# Fitting a minibinder to a STAS/SEC14 domain

An oily protein surface interrupted by charged groups poses a chemical problem: a binder has to cover the hydrophobic side chains without stranding the polar ones away from water. Our site, on a STAS/SEC14 domain-containing protein from Litorivivens sp., mixed leucines, methionines and aromatic rings with glutamates and a lysine.

The target sequence: MFRVQPVGQDRIDIEMSGRLESNDMRAAIANLEMKCEHIRDGKMLYFVHDFEMPSAGAVGVELKQLPQLIRTLKHFDKAAVIADEKWIRNLSEVEGALFPGLEVKAFDMKDAHAAEAWLHH

The starting binder, a helical protein of 77 residues: MTKKELLKELKKLVKVMPIFHPAAYAIVLAVINEELNEEDGDDDDDDDEVKQLKKQYGPEYFESLRKEVREVIKELQ

This is the structural model for those sequences.
């Protein structure tokens, strides 16, 4: 499941869980691009729970649409990643450090309040 | 653009983009590196994390990812 919820003018909340198949990934990228089109200096709250590896087909979809996804993510300057697994939190911060112009910080599920406070600081 | 040049560009893009899951990111990078070094395919160069993920998800999933990378390269050529 990959759900995108606009929150006001400059914020997007994303919830990701379980396994994404090719059609799920295709819809997720299109939905994200559409809902982020108008955002500038955006804030993203990204919930990851019950993680499962996507299908190989879903990964292929993402790779083919990387330029579009990267352009969409450039609309954002902060992302809070809230994850139930420690290794996801650790890798999200490492991965985010490589993306120019985006500050990424990871939080445990119990710290969702702190994540929201940090995001708007 | 050559296959090798496209693989290097894809590698740069993957490195600077979250792909929704860090474990899949590490596996995709390993697959791209293998395609860049297609002459011998030496598994001994895998990171410990990649080796553990290969055991956890099995060779069939990893081969499916390899096929997807090849398909992406064909589309970009």
């Amino acid at each position: 499941m990959f759900r995108v919820q606009p929150v006001g003018q400059d914020r997007i909340d994303i919830e990701m869980s379980g396994r994404l198949e090719s059609n799920d990934m295709r819809a997720a990228i299109a939905n994200l691009e559409m809902k982020c089109e108008h955002i500038r200096d955006g804030k993203m709250l990204y919930f990851v729970h019950d993680f499962e590896m996507p299908s190989a087909g879903a990964v292929g979809v993402e790779l083919k649409q990387l330029p579009q996804l990267i352009r969409t993510l450039k609309h954002f300057d902060k992302a809070a990643v809230i994850a139930d697994e420690k290794w996801i939190r650790n890798l999200s911060e490492v991965e985010g450090a490589l993306f120019p112009g985006l500050e990424v910080k990871a939080f445990d599920m119990k710290d969702a309040h702190a994540a929201e406070a940090w995001l708007h600081h | 653009m050559t296959k090798k040049e496209l693989l290097k560009e894809l590698k740069k893009l993957v490195k600077v983009m979250p792909i929704f899951h860090p474990a899949a990111y590490a596996i995709v990078l390993a697959v791209i590196n293998e395609e860049l070094n297609e002459e011998d395919g030496d598994d001994d160069d895998d990171d410990d994390e990649v080796k553990q993920l290969k055991k956890q998800y099995g060779p069939e999933y990893f081969e499916s990812l390899r096929k997807e990378v090849r398909e992406v390269i064909k589309e970009l050529q």

Each step made substitutions in the running best, which at first was this starting binder. The structures and binding outcomes were all computational estimates, and none was measured.

## Step 1: K15L+L65E

Binder K15, on helix 1, had no steady partner, while L65, on helix 4, rested against target A56 and V59. The pair of substitutions was predicted to impair binding and was dropped. The variant could not be placed on the target with confidence. A carboxylate facing two small hydrophobic residues was a plausible cause, although K15L may have contributed.

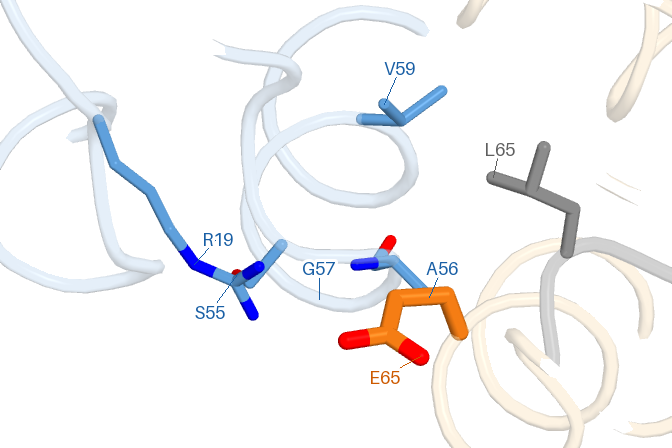
L65E, overlaid on the earlier pose near target S55, A56 and V59, with the old side chain gray, the new one orange and target residues blue. Only one of the repeated predictions is pictured each time, with dashes for its possible hydrogen bonds; a bond that most other predictions lack is treated as absent in the text.

## Step 2: Y61F+E75S

On helix 4, binder Y61 lay against target M53, P54 and S55 and hydrogen-bonded to the P54 backbone. Binder E75 formed a salt bridge with target K64. The modelled interface held about level, and the starting design remained the running best.

The new F61 covered target M53, S55 and A56, while S75 found no lasting partner. Binder K15 gained target L98, and binder L65 and E68 lost target A56. Both polar interactions thus appeared dispensable, or were offset by the repacking.

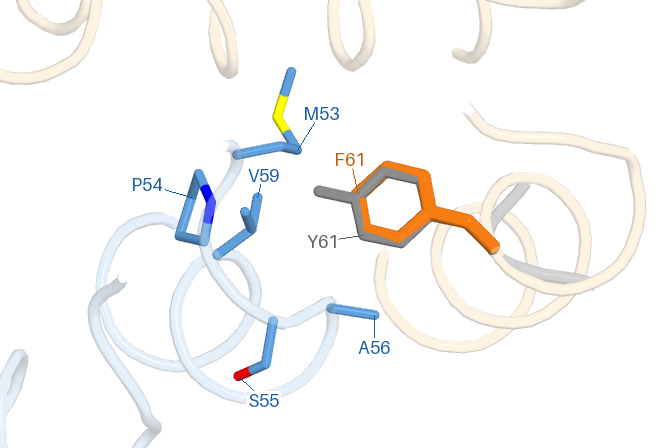
Y61F beside target M53, P54, S55 and A56.

## Step 3: I19H+L65K

Binder I19 made a backbone hydrogen bond to target E95, and L65 sat on target A56 and V59. These substitutions were predicted to destabilize the complex and were not kept. No reliable binding arrangement emerged. Charges of both signs had now fared poorly at binder position 65, suggesting a hydrophobic preference, though neither was tested alone.

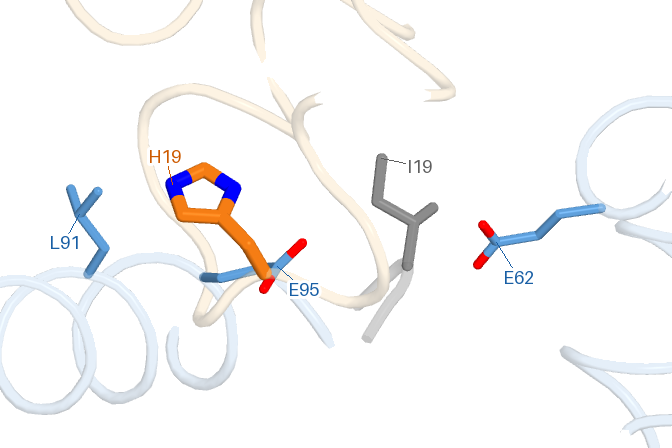
I19H, overlaid on the earlier pose, with target E62, L91 and E95.

## Step 4: F20W+P22I

Binder F20 touched target L69 and made a backbone hydrogen bond to target Y46. Binder P22, opening helix 2, met target I88 and L91. The modelled interface deteriorated, and the running best stood. The variant's placement was too uncertain to read contacts from. Tryptophan may have been too bulky, or losing proline may have loosened the start of the helix.

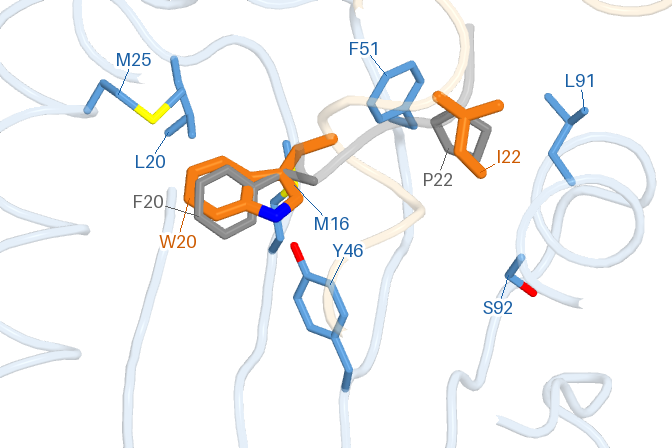
F20W+P22I among target M25, Y46, F51 and L91.

## Step 5: L10S+E68V

Binder L10 only grazed target L63 and L66, whereas E68 lay across target A56, G57 and G60. Predicted binding was impaired, so the pair was discarded. No convincing complex formed in the model. Serine and valine both favor helices less than the residues they replaced, so the cost may have fallen on the binder's own fold.

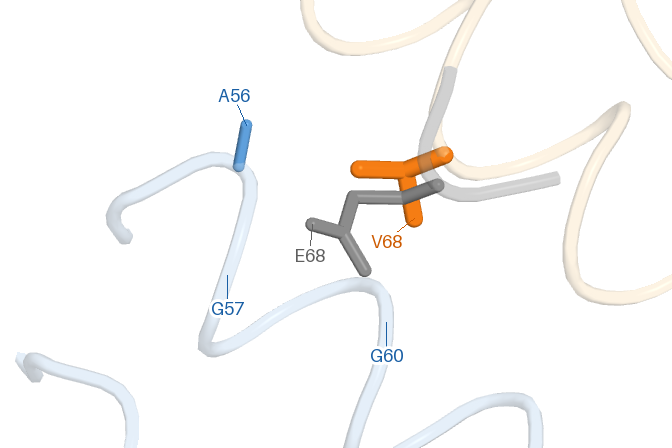
E68V facing target A56, G57 and G60.

## Step 6: S64G

Binder S64, on helix 4, made only glancing contact with target A56. Removing its side chain left predicted binding essentially unchanged, and the substitution was not adopted. Glycine brushed the same target residue, which suggested that the hydroxyl had contributed little.

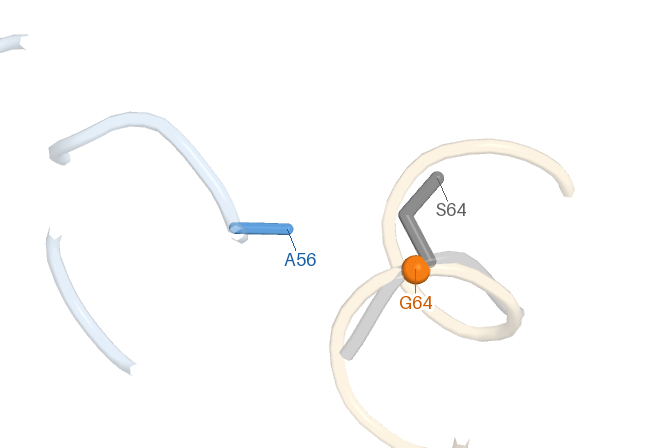
S64G next to target A56.

## Step 7: H21F+E75R

Binder H21, in the loop between helices 1 and 2, leaned on target F51 and P54, while E75 paired with target K64. Together the substitutions were predicted to destabilize the complex, and neither was retained. The model settled on no dependable arrangement. Arginine could have repelled the target lysine, or the loop could have needed histidine's smaller, polar ring.

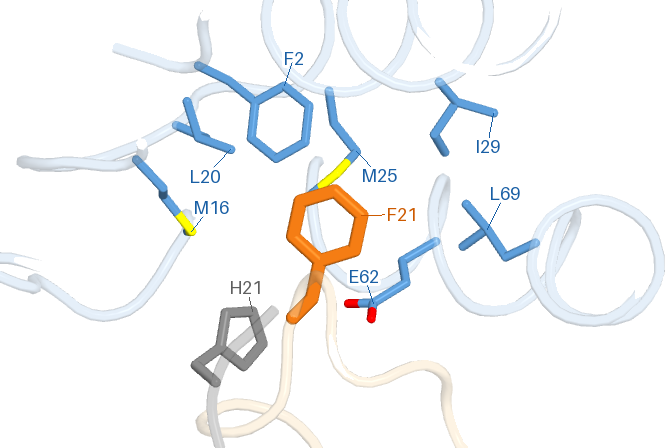
H21F with target M16, L20, M25 and E62.

## Step 8: V16F+E68P

Binder V16 lightly touched target F99, and E68 covered target A56, G57 and G60. With both replaced, the modelled interface deteriorated, leaving the running best as it was. The variant's position on the target was unresolved. Proline lacks the backbone hydrogen that a helix uses for bonding, making it a natural suspect within helix 4, but crowding by phenylalanine was also possible.

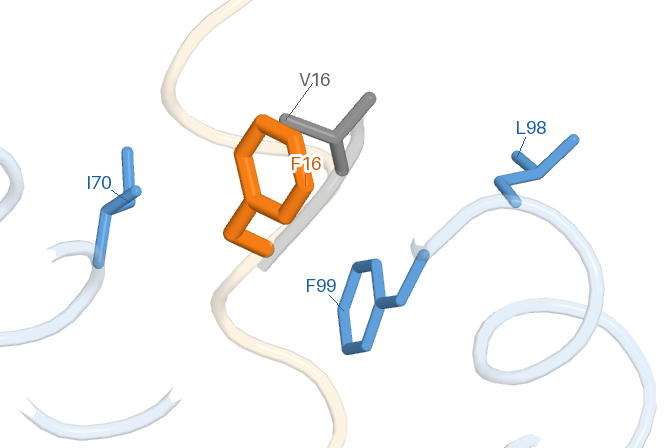
V16F near target I70, L98 and F99.

## Step 9: A26Q+L65M

Binder A26, on helix 2, had no consistent target contact, while L65 rested on target A56 and V59. This pair was predicted to improve binding, and the variant became the running best.

Binder M65 kept both of leucine's partners, and Q26 still had none. Elsewhere, binder V72 gained target G60, while binder I27 lost target M53 and binder Y61 lost target S55. Flexible, nonpolar methionine may have fitted this patch more comfortably, although an indirect benefit from glutamine could not be excluded.

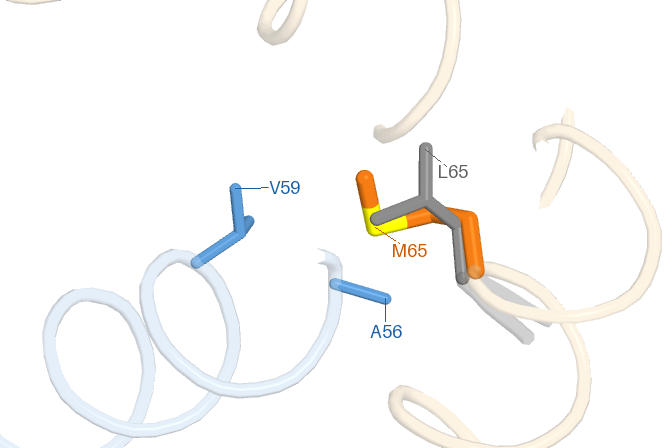
L65M against target A56 and V59.

## Step 10: K15L+H21A

In the new running best, binder K15 skimmed target L98, and H21 nestled against target M25 and P54. The substitutions were predicted to impair binding and were set aside.

Binder L15 remained marginal, and A21 exchanged histidine's packing for a backbone hydrogen bond to target E62. Binder V16 and I19 gained contacts, while L13, M17 and A24 gave some up. Removing the ring probably left a gap, although the lost charge at position 15 might also have mattered.

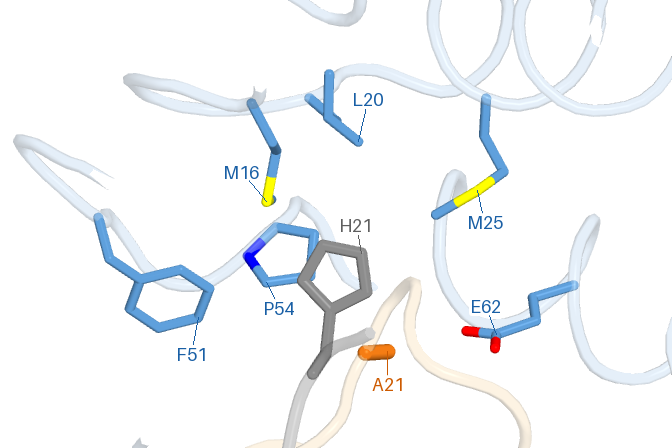
H21A with target M25, F51, P54 and E62.

## Step 11: K15R+A23H

Binder K15 sat at the fringe of target L98, and A23, on helix 2, contacted target M53 and W87. The modelled interface improved, and both substitutions joined the running best.

The new residues kept the same partners, but binder A24 now reached target M53, binder Y61 recovered target S55, and binder Y25 lost target E95. Histidine plausibly offered more surface to the methionine and tryptophan, while arginine preserved the positive charge. Their contributions could not be separated.

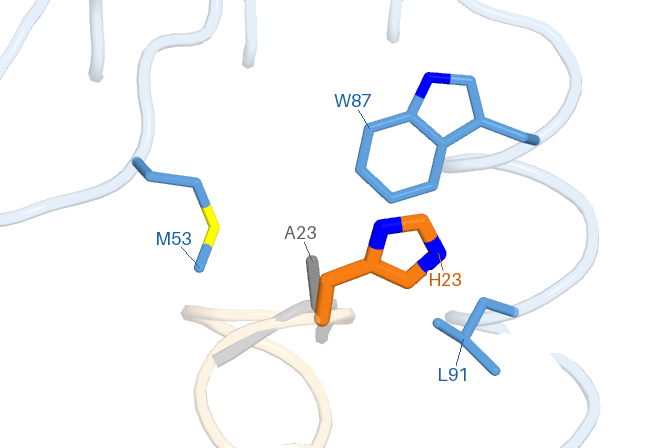
A23H beside target M53, W87 and L91.

## Step 12: Y57P

Binder Y57, on helix 3, pressed against target M53. Proline here was predicted to destabilize the complex severely, so tyrosine stayed. Binder P57 scarcely reached the methionine, and binder A24 and Y61 lost target M53 and S55, respectively. New contacts along binder helix 1 did not compensate. Loss of the ring was a likely cause, perhaps compounded by helix distortion.

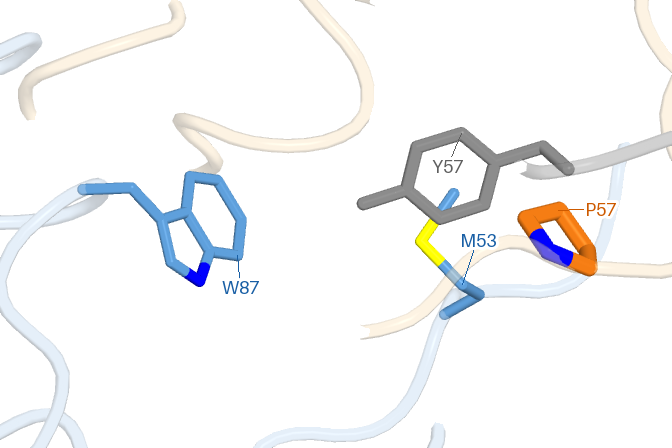
Y57P near target M53 and W87.

## Step 13: F20I+Y57N

Binder F20 by now lay against target M44 and Y46, and Y57 still covered target M53. The modelled interface deteriorated sharply, and the pair was rejected.

Binder I20 shifted to target V59 and E62, with a backbone hydrogen bond to the latter, and binder I19 picked up target L69. Binder N57 hardly touched the methionine. That echoed the proline result and pointed toward position 57, though the isoleucine may have added to the damage.

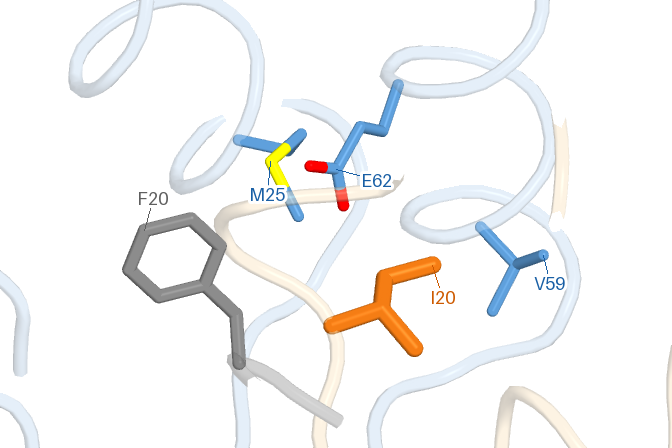
F20I with target M25, V59 and E62, the old binder overlaid on the new pose.

## Step 14: Y57R

Here binder Y57, the partner of target M53, became arginine. This was predicted to impair binding greatly, and the running best was unchanged.

Binder R57 still lay against the methionine, and binder R15 even gained a salt bridge to target E95, although binder A24 and Y61 again lost target M53 and S55. The contacts alone did not explain so large a drop. The likeliest reading was that this spot preferred a flat, neutral aromatic ring, a common partner for methionine sulfur.

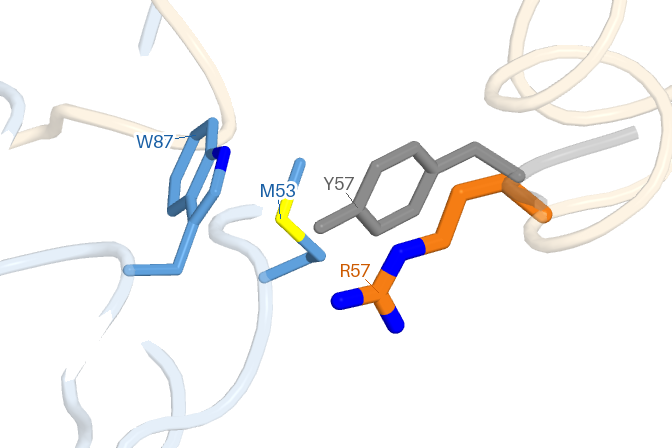
Y57R near target M53 and W87.

## Step 15: F20L

Binder F20, in contact with target M44 and Y46, was exchanged for leucine. The predicted stability of the complex stayed about the same, and phenylalanine was retained. Binder L20 merely brushed target F51 and E62, and binder V28 lost target L63. Why thinner packing cost so little was unclear, but the tolerance supported Y57N as the larger problem in step 13.

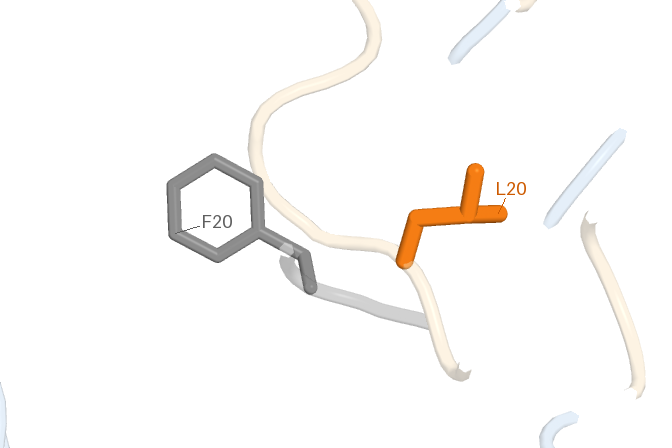
F20L, with the old binder overlaid on the new pose and no target residue close enough to draw.

## Step 16: M65Y+E68Y

On helix 4, binder M65 met target A56 and V59, and E68 met target A56 and G57. Introducing two tyrosines was predicted to destabilize the complex strongly, and neither was carried forward. No trustworthy bound structure resulted. Alanine and glycine let a neighboring helix approach closely, so there may have been too little room for the rings.

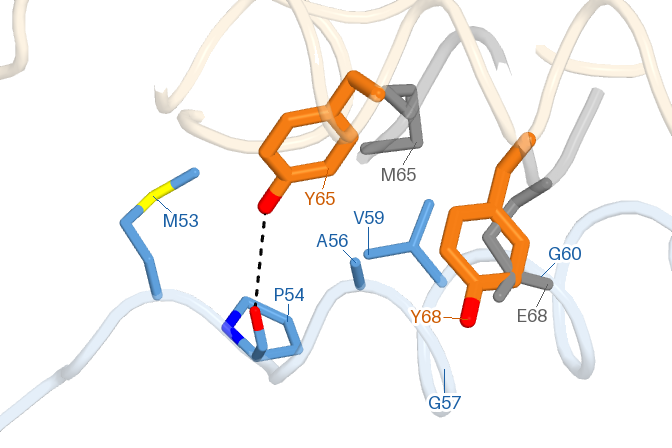
M65Y+E68Y facing target A56, G57, V59 and G60.

## Step 17: L10E+V14R

Binder L10 and V14, a turn apart on helix 1, both lightly contacted target L63 and L66. The modelled interface deteriorated steeply, and the running best stayed in place. The variant could not be positioned reliably. Even light contacts can occupy an oily environment, and these charges may have been costly to bury or may have disturbed the binder's core.

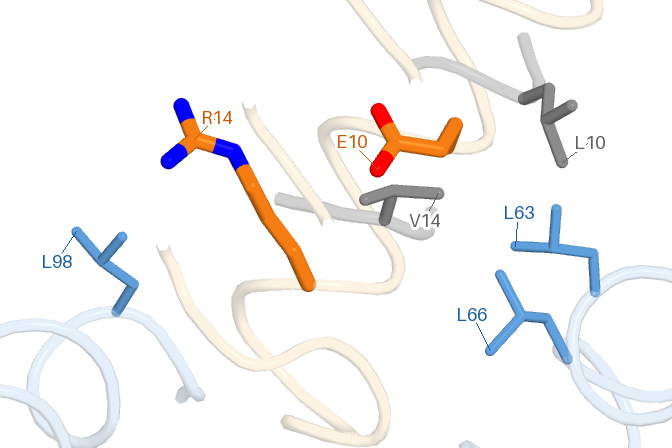
L10E+V14R, overlaid on the earlier pose, with target L63, L66 and L98.

## Step 18: P18A

Binder P18, near the end of helix 1, made only faint contact with target E95. Alanine was predicted to stabilize the complex, and this variant became the running best.

Binder A18 settled onto target V94, and binder F20 gained target F2, L69 and L73, while binder A24, V28 and E68 shed some packing. Because the substitution came alone, the gain belonged to it. Removing proline probably let the helix end relax and seat the nearby phenylalanine more fully.

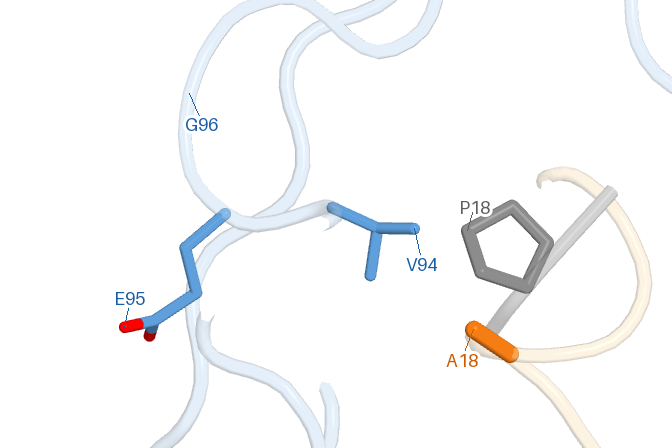
P18A beside target V94, E95 and G96.

## The resulting design: K15R+P18A+A23H+A26Q+L65M

The best design overall combined the substitutions from steps 9, 11 and 18. Its modelled interface was confidently predicted and had improved greatly over the start.

Its sequence: MTKKELLKELKKLVRVMAIFHPHAYQIVLAVINEELNEEDGDDDDDDDEVKQLKKQYGPEYFESMRKEVREVIKELQ

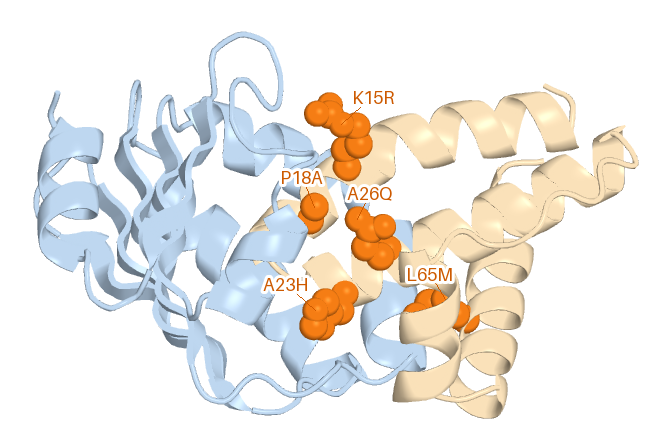
The whole final complex, with the target pale blue, the binder pale orange and the side chains of K15R+P18A+A23H+A26Q+L65M as orange spheres.

## What this target wanted from a binder

The predictions most clearly favored tyrosine at binder position 57, against target M53. Binder H23 and Y61 surrounded the same methionine with further rings, and phenylalanine appeared acceptable at 61. Along helix 4, they favored a flexible hydrophobic residue at 65, facing target A56 and V59, with glutamate retained at 68, though this evidence came from paired substitutions.

On helix 1, the favored binder laid nonpolar L13, V14 and V16 along target L66, L69, I70 and L73, kept a positive residue at 15, and had alanine in place of proline at 18. Binder F20 sat among target F2, M44 and Y46, although leucine had been tolerated there earlier. Binder H21 and P22 continued the interface onto target M25, P54, W87 and L91. Polar groups also found partners: binder H23 hydrogen-bonded to target N90, binder R15 and Y25 to target E93, and binder E75 kept its seemingly optional salt bridge with target K64.

Above all, the predictions argued against giving up the ring at binder position 57. More tentatively, since these changes never came alone, they disfavored charges at 10, 14 or 65, replacement of H21 or P22, proline within helix 4, and bulky rings where that helix approached the target's alanine and glycines.